User: The target is a PIN domain-containing protein from Asticcacaulis.

Target sequence: MTAVLDSSAVLALLWREKGCDIVETYLRDAMISTINLAEVYTKCTERSVDPGVVASVLAKQSVTIVDFSAPQALLAGKLRQQTKALGLSLGDRACLAVAMMERATVVTADKPWANVGLNLKIVVIR

Starting antibody Fv, numbered sequentially along each chain: VH: QVQLQESGPGLVKPSETLSLTCTVSGGSVSSSGYFWGWIRQPPGKGLEWIGSINSIGFALYNPSLKSRVTISVDTSKNQFSLKMNSMTAADTAVYYCARGANYEDDDSDEMVGRYFDYWGQGTLVTVSS VL: QSALTQPPSVSGAPGQRVAISCTGSSASVGADLTVHWYQQLPRTAPKLLIYGGSNRPSGVPDRFSGSQSGTSASLVITGLQPEDEADYFCQSFLENTSSSVFGTGTKVTVL

In silico complex, binder last:
């Protein structure tokens, strides 16, 4: 069972927020887009945490880092129409694009994703 | 009931590295929603947080100590550990391990604060030649 | 120097009320605090007394109460008893530095 984590799920895992136990159940075969990883590193910087520490933790958990590709960029752009009413950012659409191309389950802490109406399994952790 | 017990040397020479271990019983270091901390108290003085770690190895450190502190977790032994380099007389203190928990506002899904609900008995570490 | 300041000592007679303040500067702590309190009896480890500003763990008598507003918090002990003679520390987690900070500590003396 392959999963794609958005930034909110990774932050919940690291900071032990509500739903982190659910994220843990998906770590065996988990991926994160470099776009969402940049969002995680941004939050770390805001909280005075060295992003390198997070990179080490993700590597020890065997989370696969997926480079954001041109085909993924195109798909993320096409998702705008289906996602704009829910307010999903470019980063959110990048996560969804990876999940669609990998046929993976999305793991997120953001409740609006439950209503996105795509042919994807979406797990909202809280 | 969760119990924590510090172990390690009571005497460390100046410039050497302190190594302490906290053994957890009555619960697991892998328990969801918890993290594991080290706090110290120089004799007759206040409490100073050193750092904390969770079961996946994510550690946070006191900025004033960060350059010389490493905290690690060993889930197979149900333990977490403290290493502190370059010890000086100012580092003489009682060292406590503790279990931490998040406080979350009912209206928010995000952590609002962190506190320590169970503490070990503490171990005195003296830095002397 | 600690970002959370407490009075060094307070005292009261048995049965009286004492209050302990915990104050952060906005420059050091940011906007609002969530404050926790610990009791440390002589020669013992600290014990959680209040968390999340006002919540008591099981086993803590209801004569201990906490409140908070902005960057300040207060611990109140009513019906002061001889066994309440101890050191009391506030503590908060500062998100901007990802660090826990303990207050300067208050010795409560029962007269």
């Amino acid at each position: 069972m392959t999963a794609v984590l958005d930034s909110s799920a990774v932050l919940a895992l690291l900071w032990r927020e509500k739903g982190c136990d659910i994220v843990e159940t998906y770590l065996r075969d988990a991926m994160i887009s470099t776009i969402n990883l940049a969002e995680v590193y941004t939050k770390c910087t805001e909280r005075s945490v060295d992003p390198g520490v997070v990179a080490s933790v993700l590597a020890k958990q065997s989370v696969t880092i997926v480079d954001f590709s041109a085909p993924q960029a195109l798909l993320a752009g096409k998702l705008r129409q289906q996602t704009k009413a829910l307010g999903l950012s470019l980063g959110d659409r990048a996560c969804l694009a990876v999940a669609m191309m990998e046929r993976a389950t999305v793991v997120t802490a953001d409740k609006p994703w439950a209503n996105v109406g795509l042919n994807l399994k979406i797990v909202v952790i809280r | 009931q969760v119990q924590l017990q510090e172990s390690g040397p009571g005497l460390v020479k100046p410039s050497e590295t302190l190594s302490l271990t906290c053994t957890v019983s009555g619960g697991s270091v892998s328990s969801s929603g918890y993290f594991w901390g080290w706090i110290r108290q120089p004799p007759g003085k206040g409490l100073e947080w050193i750092g904390s770690i969770n079961s996946i190895g994510f550690a946070l450190y006191n900025p004033s100590l960060k350059s010389r502190v490493t905290i690690s977790v060993d889930t197979s032994k149900n333990q977490f550990s403290l290493k502190m380099n370059s010890m000086t007389a100012a580092d003489t203190a009682v060292y406590y391990c503790a279990r931490g928990a998040n406080y979350e506002d009912d209206d928010s899904d995000e952590m609002v604060g962190r506190y320590f609900d169970y503490w070990g008995q503490g171990t005195l570490v003296t830095v002397s030649s | 120097q600690s970002a959370l300041t407490q009075p060094p000592s307070v005292s009261g007679a048995p049965g009286q009320r004492v209050a302990i303040s915990c104050t952060g500067s906005s420059a050091s702590v940011g906007a609002d605090l969530t404050v926790h309190w610990y009791q440390q009896l002589p020669r013992t480890a600290p014990k959680l007394l209040i968390y999340g500003g006002s919540n008591r763990p099981s086993g803590v008598p209801d004569r201990f109460s906490g409140s908070q507003s902005g960057t300040s918090a207060s611990l109140v002990i009513t019906g002061l008893q001889p066994e309440d003679e101890a050191d009391y520390f506030c503590q908060s987690f500062l998100e901007n530095t990802s660090s826990s900070v303990f207050g300067t500590g208050t010795k409560v003396t029962v007269l």

Model: Every structure and outcome here is computed, and none comes from measurement.

User: What does heavy D109W + light N96F do?

Model: Heavy D109 rests against target R126, and the backbone of light N96 hydrogen-bonds to target S48. The mutant is predicted to bind far worse than the starting design, which remains the reference. No reliable pose emerges. Either aromatic replacement may be too bulky for its polar surroundings.

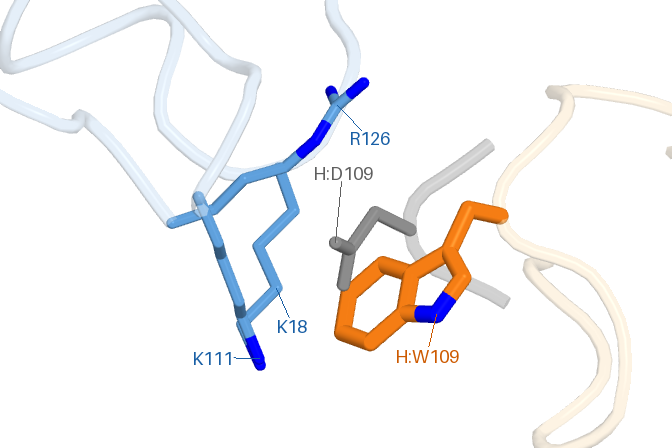
Heavy D109W is shown with target K18, K111 and R126, with the old side chain gray, the new one orange and target residues blue. Each close-up shows one of several predicted models, with close polar atoms joined by dashes; only those that persist from model to model count as bonds in the text.

User: What about heavy L60G + heavy R114G?

Model: Heavy L60 grazes target V49, while heavy R114 hydrogen-bonds to the backbone of target W15. Predicted binding is much worse, and the antibody's placement becomes uncertain. Two glycines remove side chains and add flexibility, which could loosen the binding loops.

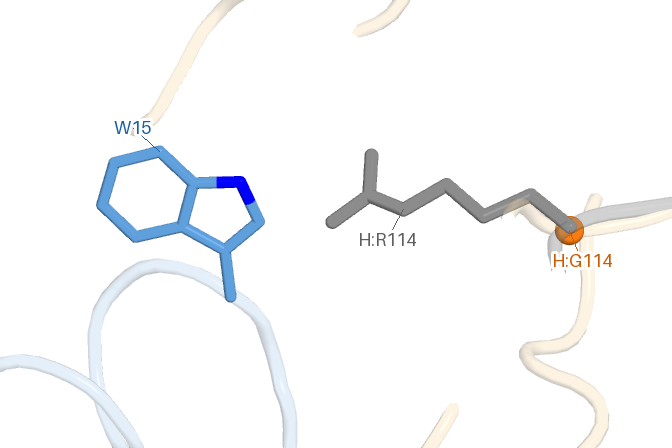
Heavy R114G is overlaid on the reference pose beside target W15.

User: And heavy Y34S + light S98R?

Model: Heavy Y34 brushes target R16, and light S98 hydrogen-bonds to the backbone of target R47. This pair is predicted to bind far worse, with no dependable pose. A long, positive arginine may sit badly beside target R47, though losing the tyrosine could also matter.

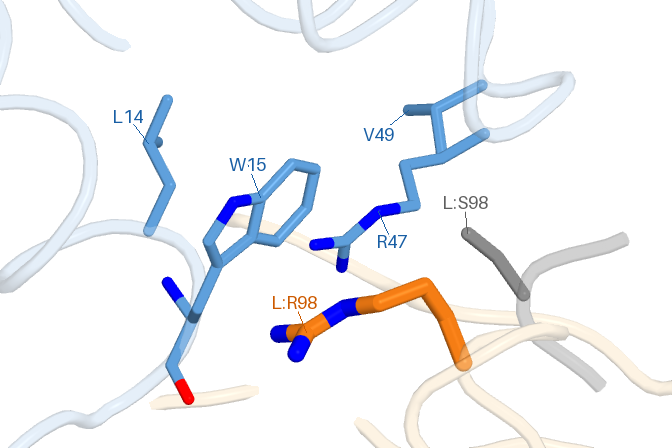
Light S98R appears with target L14, W15, R47 and V49.

User: How does heavy S108T + light E95P fare?

Model: Heavy S108 has no steady target contact, while light E95, in CDR-L3, lies against target R47 and forms a salt bridge with it. The mutant is predicted to bind better and becomes the reference.

Heavy T108 just reaches target R126, and light P95 skims target E46 and R47 without the salt bridge. Elsewhere, the heavy S30 backbone gains a hydrogen bond to target R16, and heavy I56 gains contact with target L14. Proline may steady a useful loop shape, but neither substitution can be credited alone.

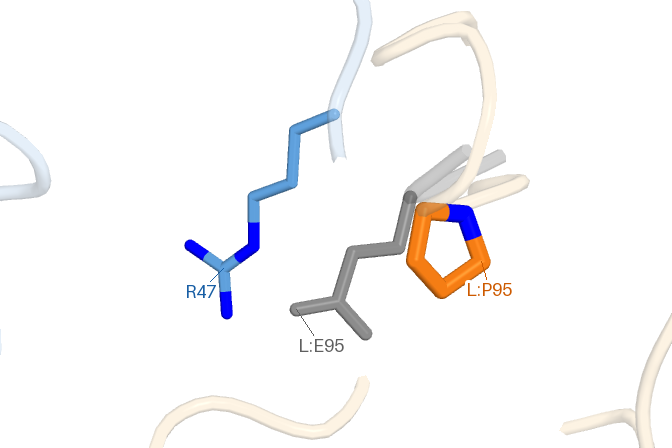
Light E95P is drawn beside target R47.

User: What happens with heavy N102S + light S28D on this new reference?

Model: Heavy N102, in CDR-H3, hydrogen-bonds to the backbone of target W15 and R16; light S28 makes no lasting contact. The prediction is for much worse binding, without a trustworthy pose. Serine's shorter reach or the added charge in CDR-L1 might contribute, but this pair cannot separate them.

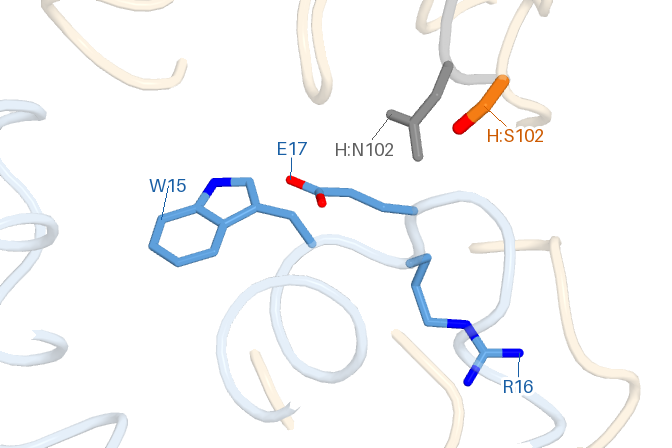
Heavy N102S is shown with target W15, R16 and E17.

User: What about heavy D109T + light S98G?

Model: In the reference, heavy D109 contacts target K18 and R126 and forms salt bridges with target K18 and K111. Light S98 bonds to the target R47 backbone. The mutant is predicted to bind far worse and cannot be placed reliably. Threonine lacks the negative charge and glycine the hydroxyl, so either loss could be responsible.

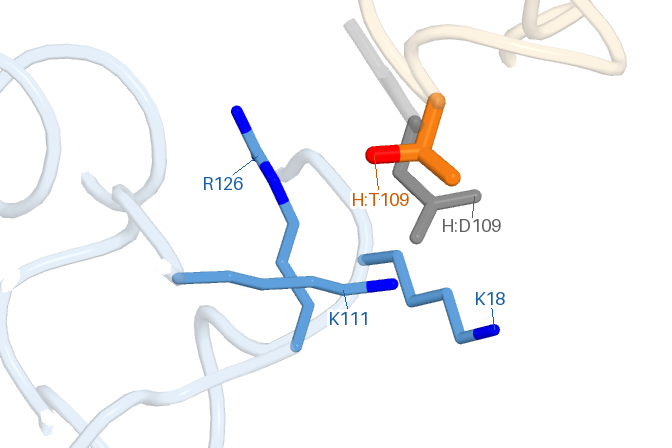
Heavy D109T appears with target K18, K111 and R126.

User: And heavy L60Y + heavy D107E?

Model: Heavy L60 now leans on target W15, and heavy D107 lightly touches target K111. Modelled binding is far worse, leaving the pose unresolved. Both side chains grow, so crowding is a possible cause.

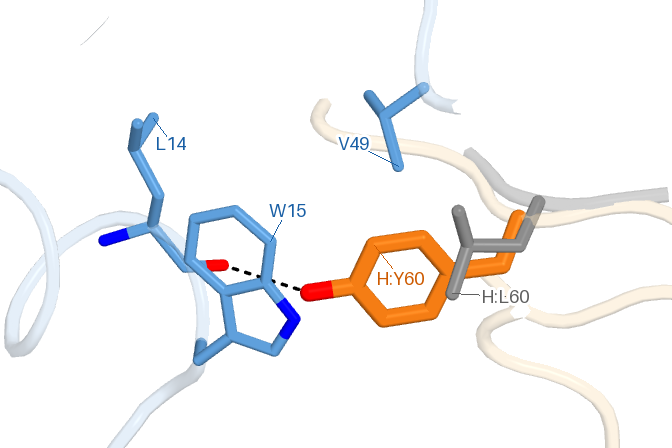
Heavy L60Y is drawn with target L14, W15 and V49.

User: What does heavy F58I + heavy D107E give?

Model: Heavy F58, in CDR-H2, nestles against hydrophobic target L14, W15, V49 and V53, whereas heavy D107 only grazes target K111. This mutant is predicted to bind much worse, with no convincing pose. Isoleucine may cover that patch less well than a broad ring. However, heavy D107E also appears in the previous mutant and could contribute to both losses.

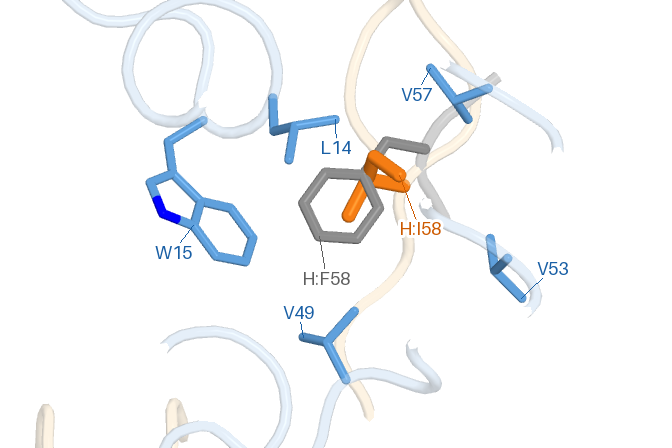
Heavy F58I is shown among target L14, W15, V49, V53 and V57.

User: How about light P95Q + light T97A?

Model: Light P95 skims target E46 and R47, and light T97 skims target R47 and S48. Predicted binding is worse, so the reference stands. Light Q95 keeps only a faint touch on target R47, while light A97 brushes the same residues as before. These small contact changes explain little; losing proline's rigidity is one possibility.

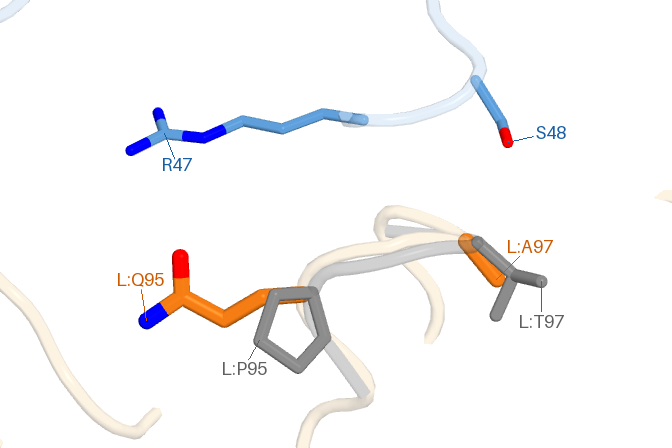
Light P95Q + light T97A appears beside target R47 and S48.

User: What comes of heavy I56L + heavy N102Q?

Model: Heavy I56 sits against target L13, L14 and V57, and heavy N102 bonds to the backbone of target W15 and R16. The pair is predicted to bind far worse, and its orientation is uncertain. Both substitutions preserve chemical character, suggesting that branching or length matters at one or both sites.

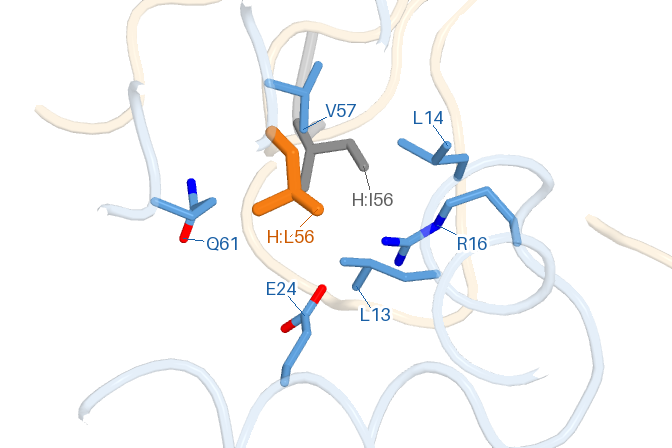
Heavy I56L is drawn with target L13, L14, R16, E24, V57 and Q61.

User: And heavy G33P + heavy F58N?

Model: Heavy G33 has glancing contact with target R16 and C20, while heavy F58 covers the hydrophobic patch around target W15. Far worse binding is predicted, with no settled pose. Small, polar asparagine probably suits that patch poorly, and proline could distort CDR-H1.

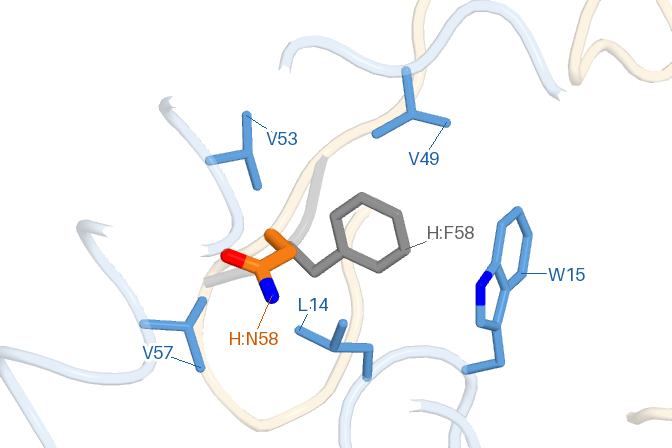
Heavy F58N is overlaid on the reference pose with target L14, W15, V49, V53 and V57.

User: What about heavy G33E + heavy N54W?

Model: Heavy G33 lies at the edge of target R16 and C20. Heavy N54 hydrogen-bonds to the target L14 backbone and rests against target R16. The mutant is predicted to bind much worse and lacks a reliable pose. Tryptophan may not fit where the compact amide does, or heavy position 33 may need glycine's flexibility.

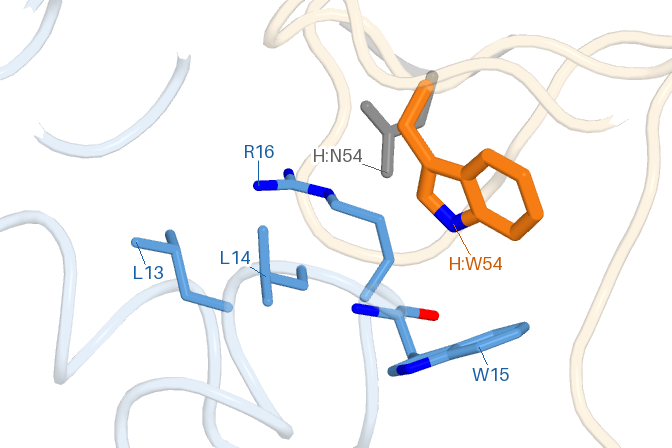
Heavy N54W is overlaid on the reference pose with target L13, L14, W15 and R16.

User: How does heavy N102S + heavy E104L fare?

Model: Heavy N102 bonds to the backbone of target W15 and R16, while heavy E104 lies against target K18 and bonds to its backbone. This mutant is predicted to bind better and becomes the reference.

Heavy S102 keeps only the bond to target W15, and heavy L104 settles against target E17 and K18, perhaps suiting their hydrocarbon stems. The heavy Y34 backbone takes over from heavy S30 in bonding to target R16, and heavy I56 loses contact with target L14. Since heavy N102S fares badly alongside light S28D, its partner seems to matter, though serine's own effect remains unknown.

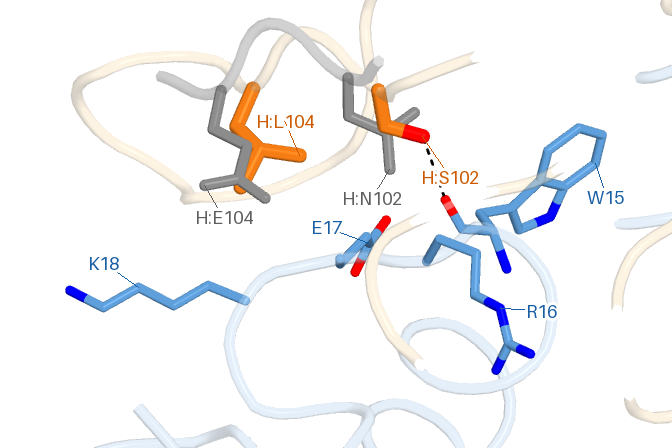
Heavy N102S + heavy E104L is shown with target W15, R16, E17 and K18.

User: What happens with heavy S55T + light S98Q?

Model: Heavy S55 hydrogen-bonds to target R16, and light S98 holds the target R47 backbone through both its own backbone and its hydroxyl. Computed binding is far worse, with no clear placement. Arginine, glycine and glutamine at light position 98 all accompany large losses, hinting that a small hydroxyl fits best, though each comes with another substitution.

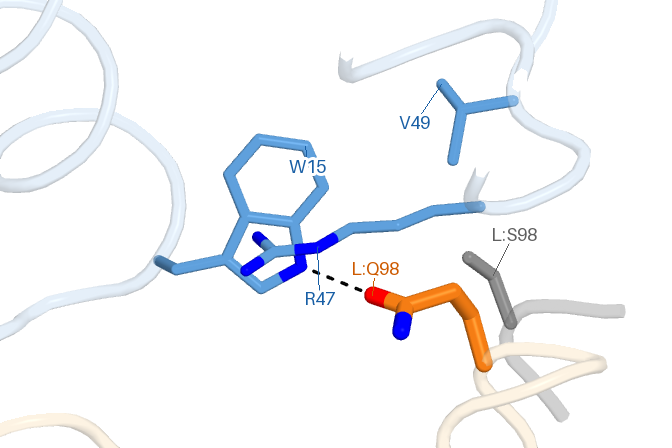
Light S98Q appears with target W15, R47 and V49.

User: And heavy V112I + heavy R114I?

Model: Heavy V112 has no persistent contact, and heavy R114 lies against target W15. The mutant is predicted to bind about as well as the reference, which stays. Neither isoleucine steadily touches the target.

Heavy F35 gains contact with target W15 and R16, and heavy S102 bonds to the target R16 backbone. Meanwhile, heavy Y34 and S55 lose their bonds to target R16, and light F93 loses contact with target W15. These shifts may cancel out.

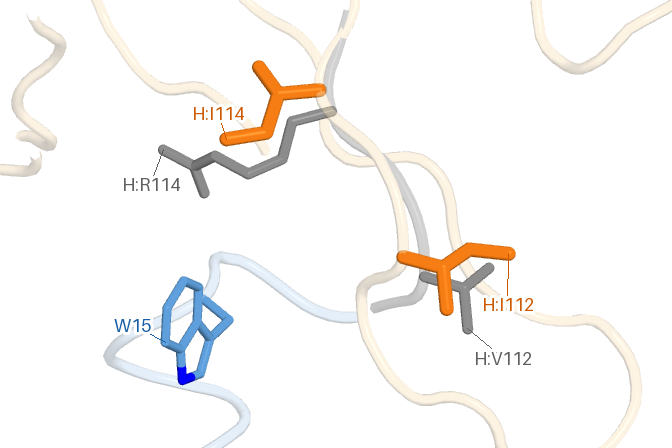
Heavy V112I + heavy R114I is drawn with target W15.

User: Which design is best overall?

Model: It carries heavy N102S + heavy E104L + heavy S108T + light E95P. It is predicted to bind far better than the start, with moderate confidence in the modelled interface.

Final sequence: VH: QVQLQESGPGLVKPSETLSLTCTVSGGSVSSSGYFWGWIRQPPGKGLEWIGSINSIGFALYNPSLKSRVTISVDTSKNQFSLKMNSMTAADTAVYYCARGASYLDDDTDEMVGRYFDYWGQGTLVTVSS VL: QSALTQPPSVSGAPGQRVAISCTGSSASVGADLTVHWYQQLPRTAPKLLIYGGSNRPSGVPDRFSGSQSGTSASLVITGLQPEDEADYFCQSFLPNTSSSVFGTGTKVTVL

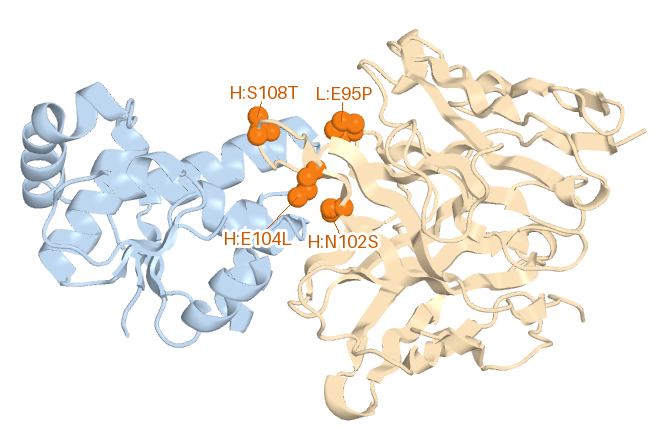
The whole final complex shows the target in pale blue, the binder in pale orange and the side chains that differ from the start as orange spheres.

User: What does this target want from a binder?

Model: The predictions favor hydrophobic contact ringed by compact hydrogen-bonding residues. Aromatic heavy F58 and branched heavy I56 cover target L13, L14, W15, V49, V53 and V57, while heavy L60, heavy M111 and light F93 also surround target W15. Small polar side chains at heavy 54, heavy 102 and light 98 reach the target backbone, and heavy S32, Y34 and S55 hydrogen-bond to target R16.

The favored design has proline at light 95 and leucine at heavy 104 in place of glutamates, but keeps acidic heavy D109 near target R126. Heavy R114 appears replaceable, at least by isoleucine alongside heavy V112I.

The predictions argue against enlarging the small backbone-binding residues, removing the heavy F58 ring, replacing heavy G33 or D109, or cutting contact residues down to glycine. Because every mutant pairs two substitutions, each preference for a single position remains an inference.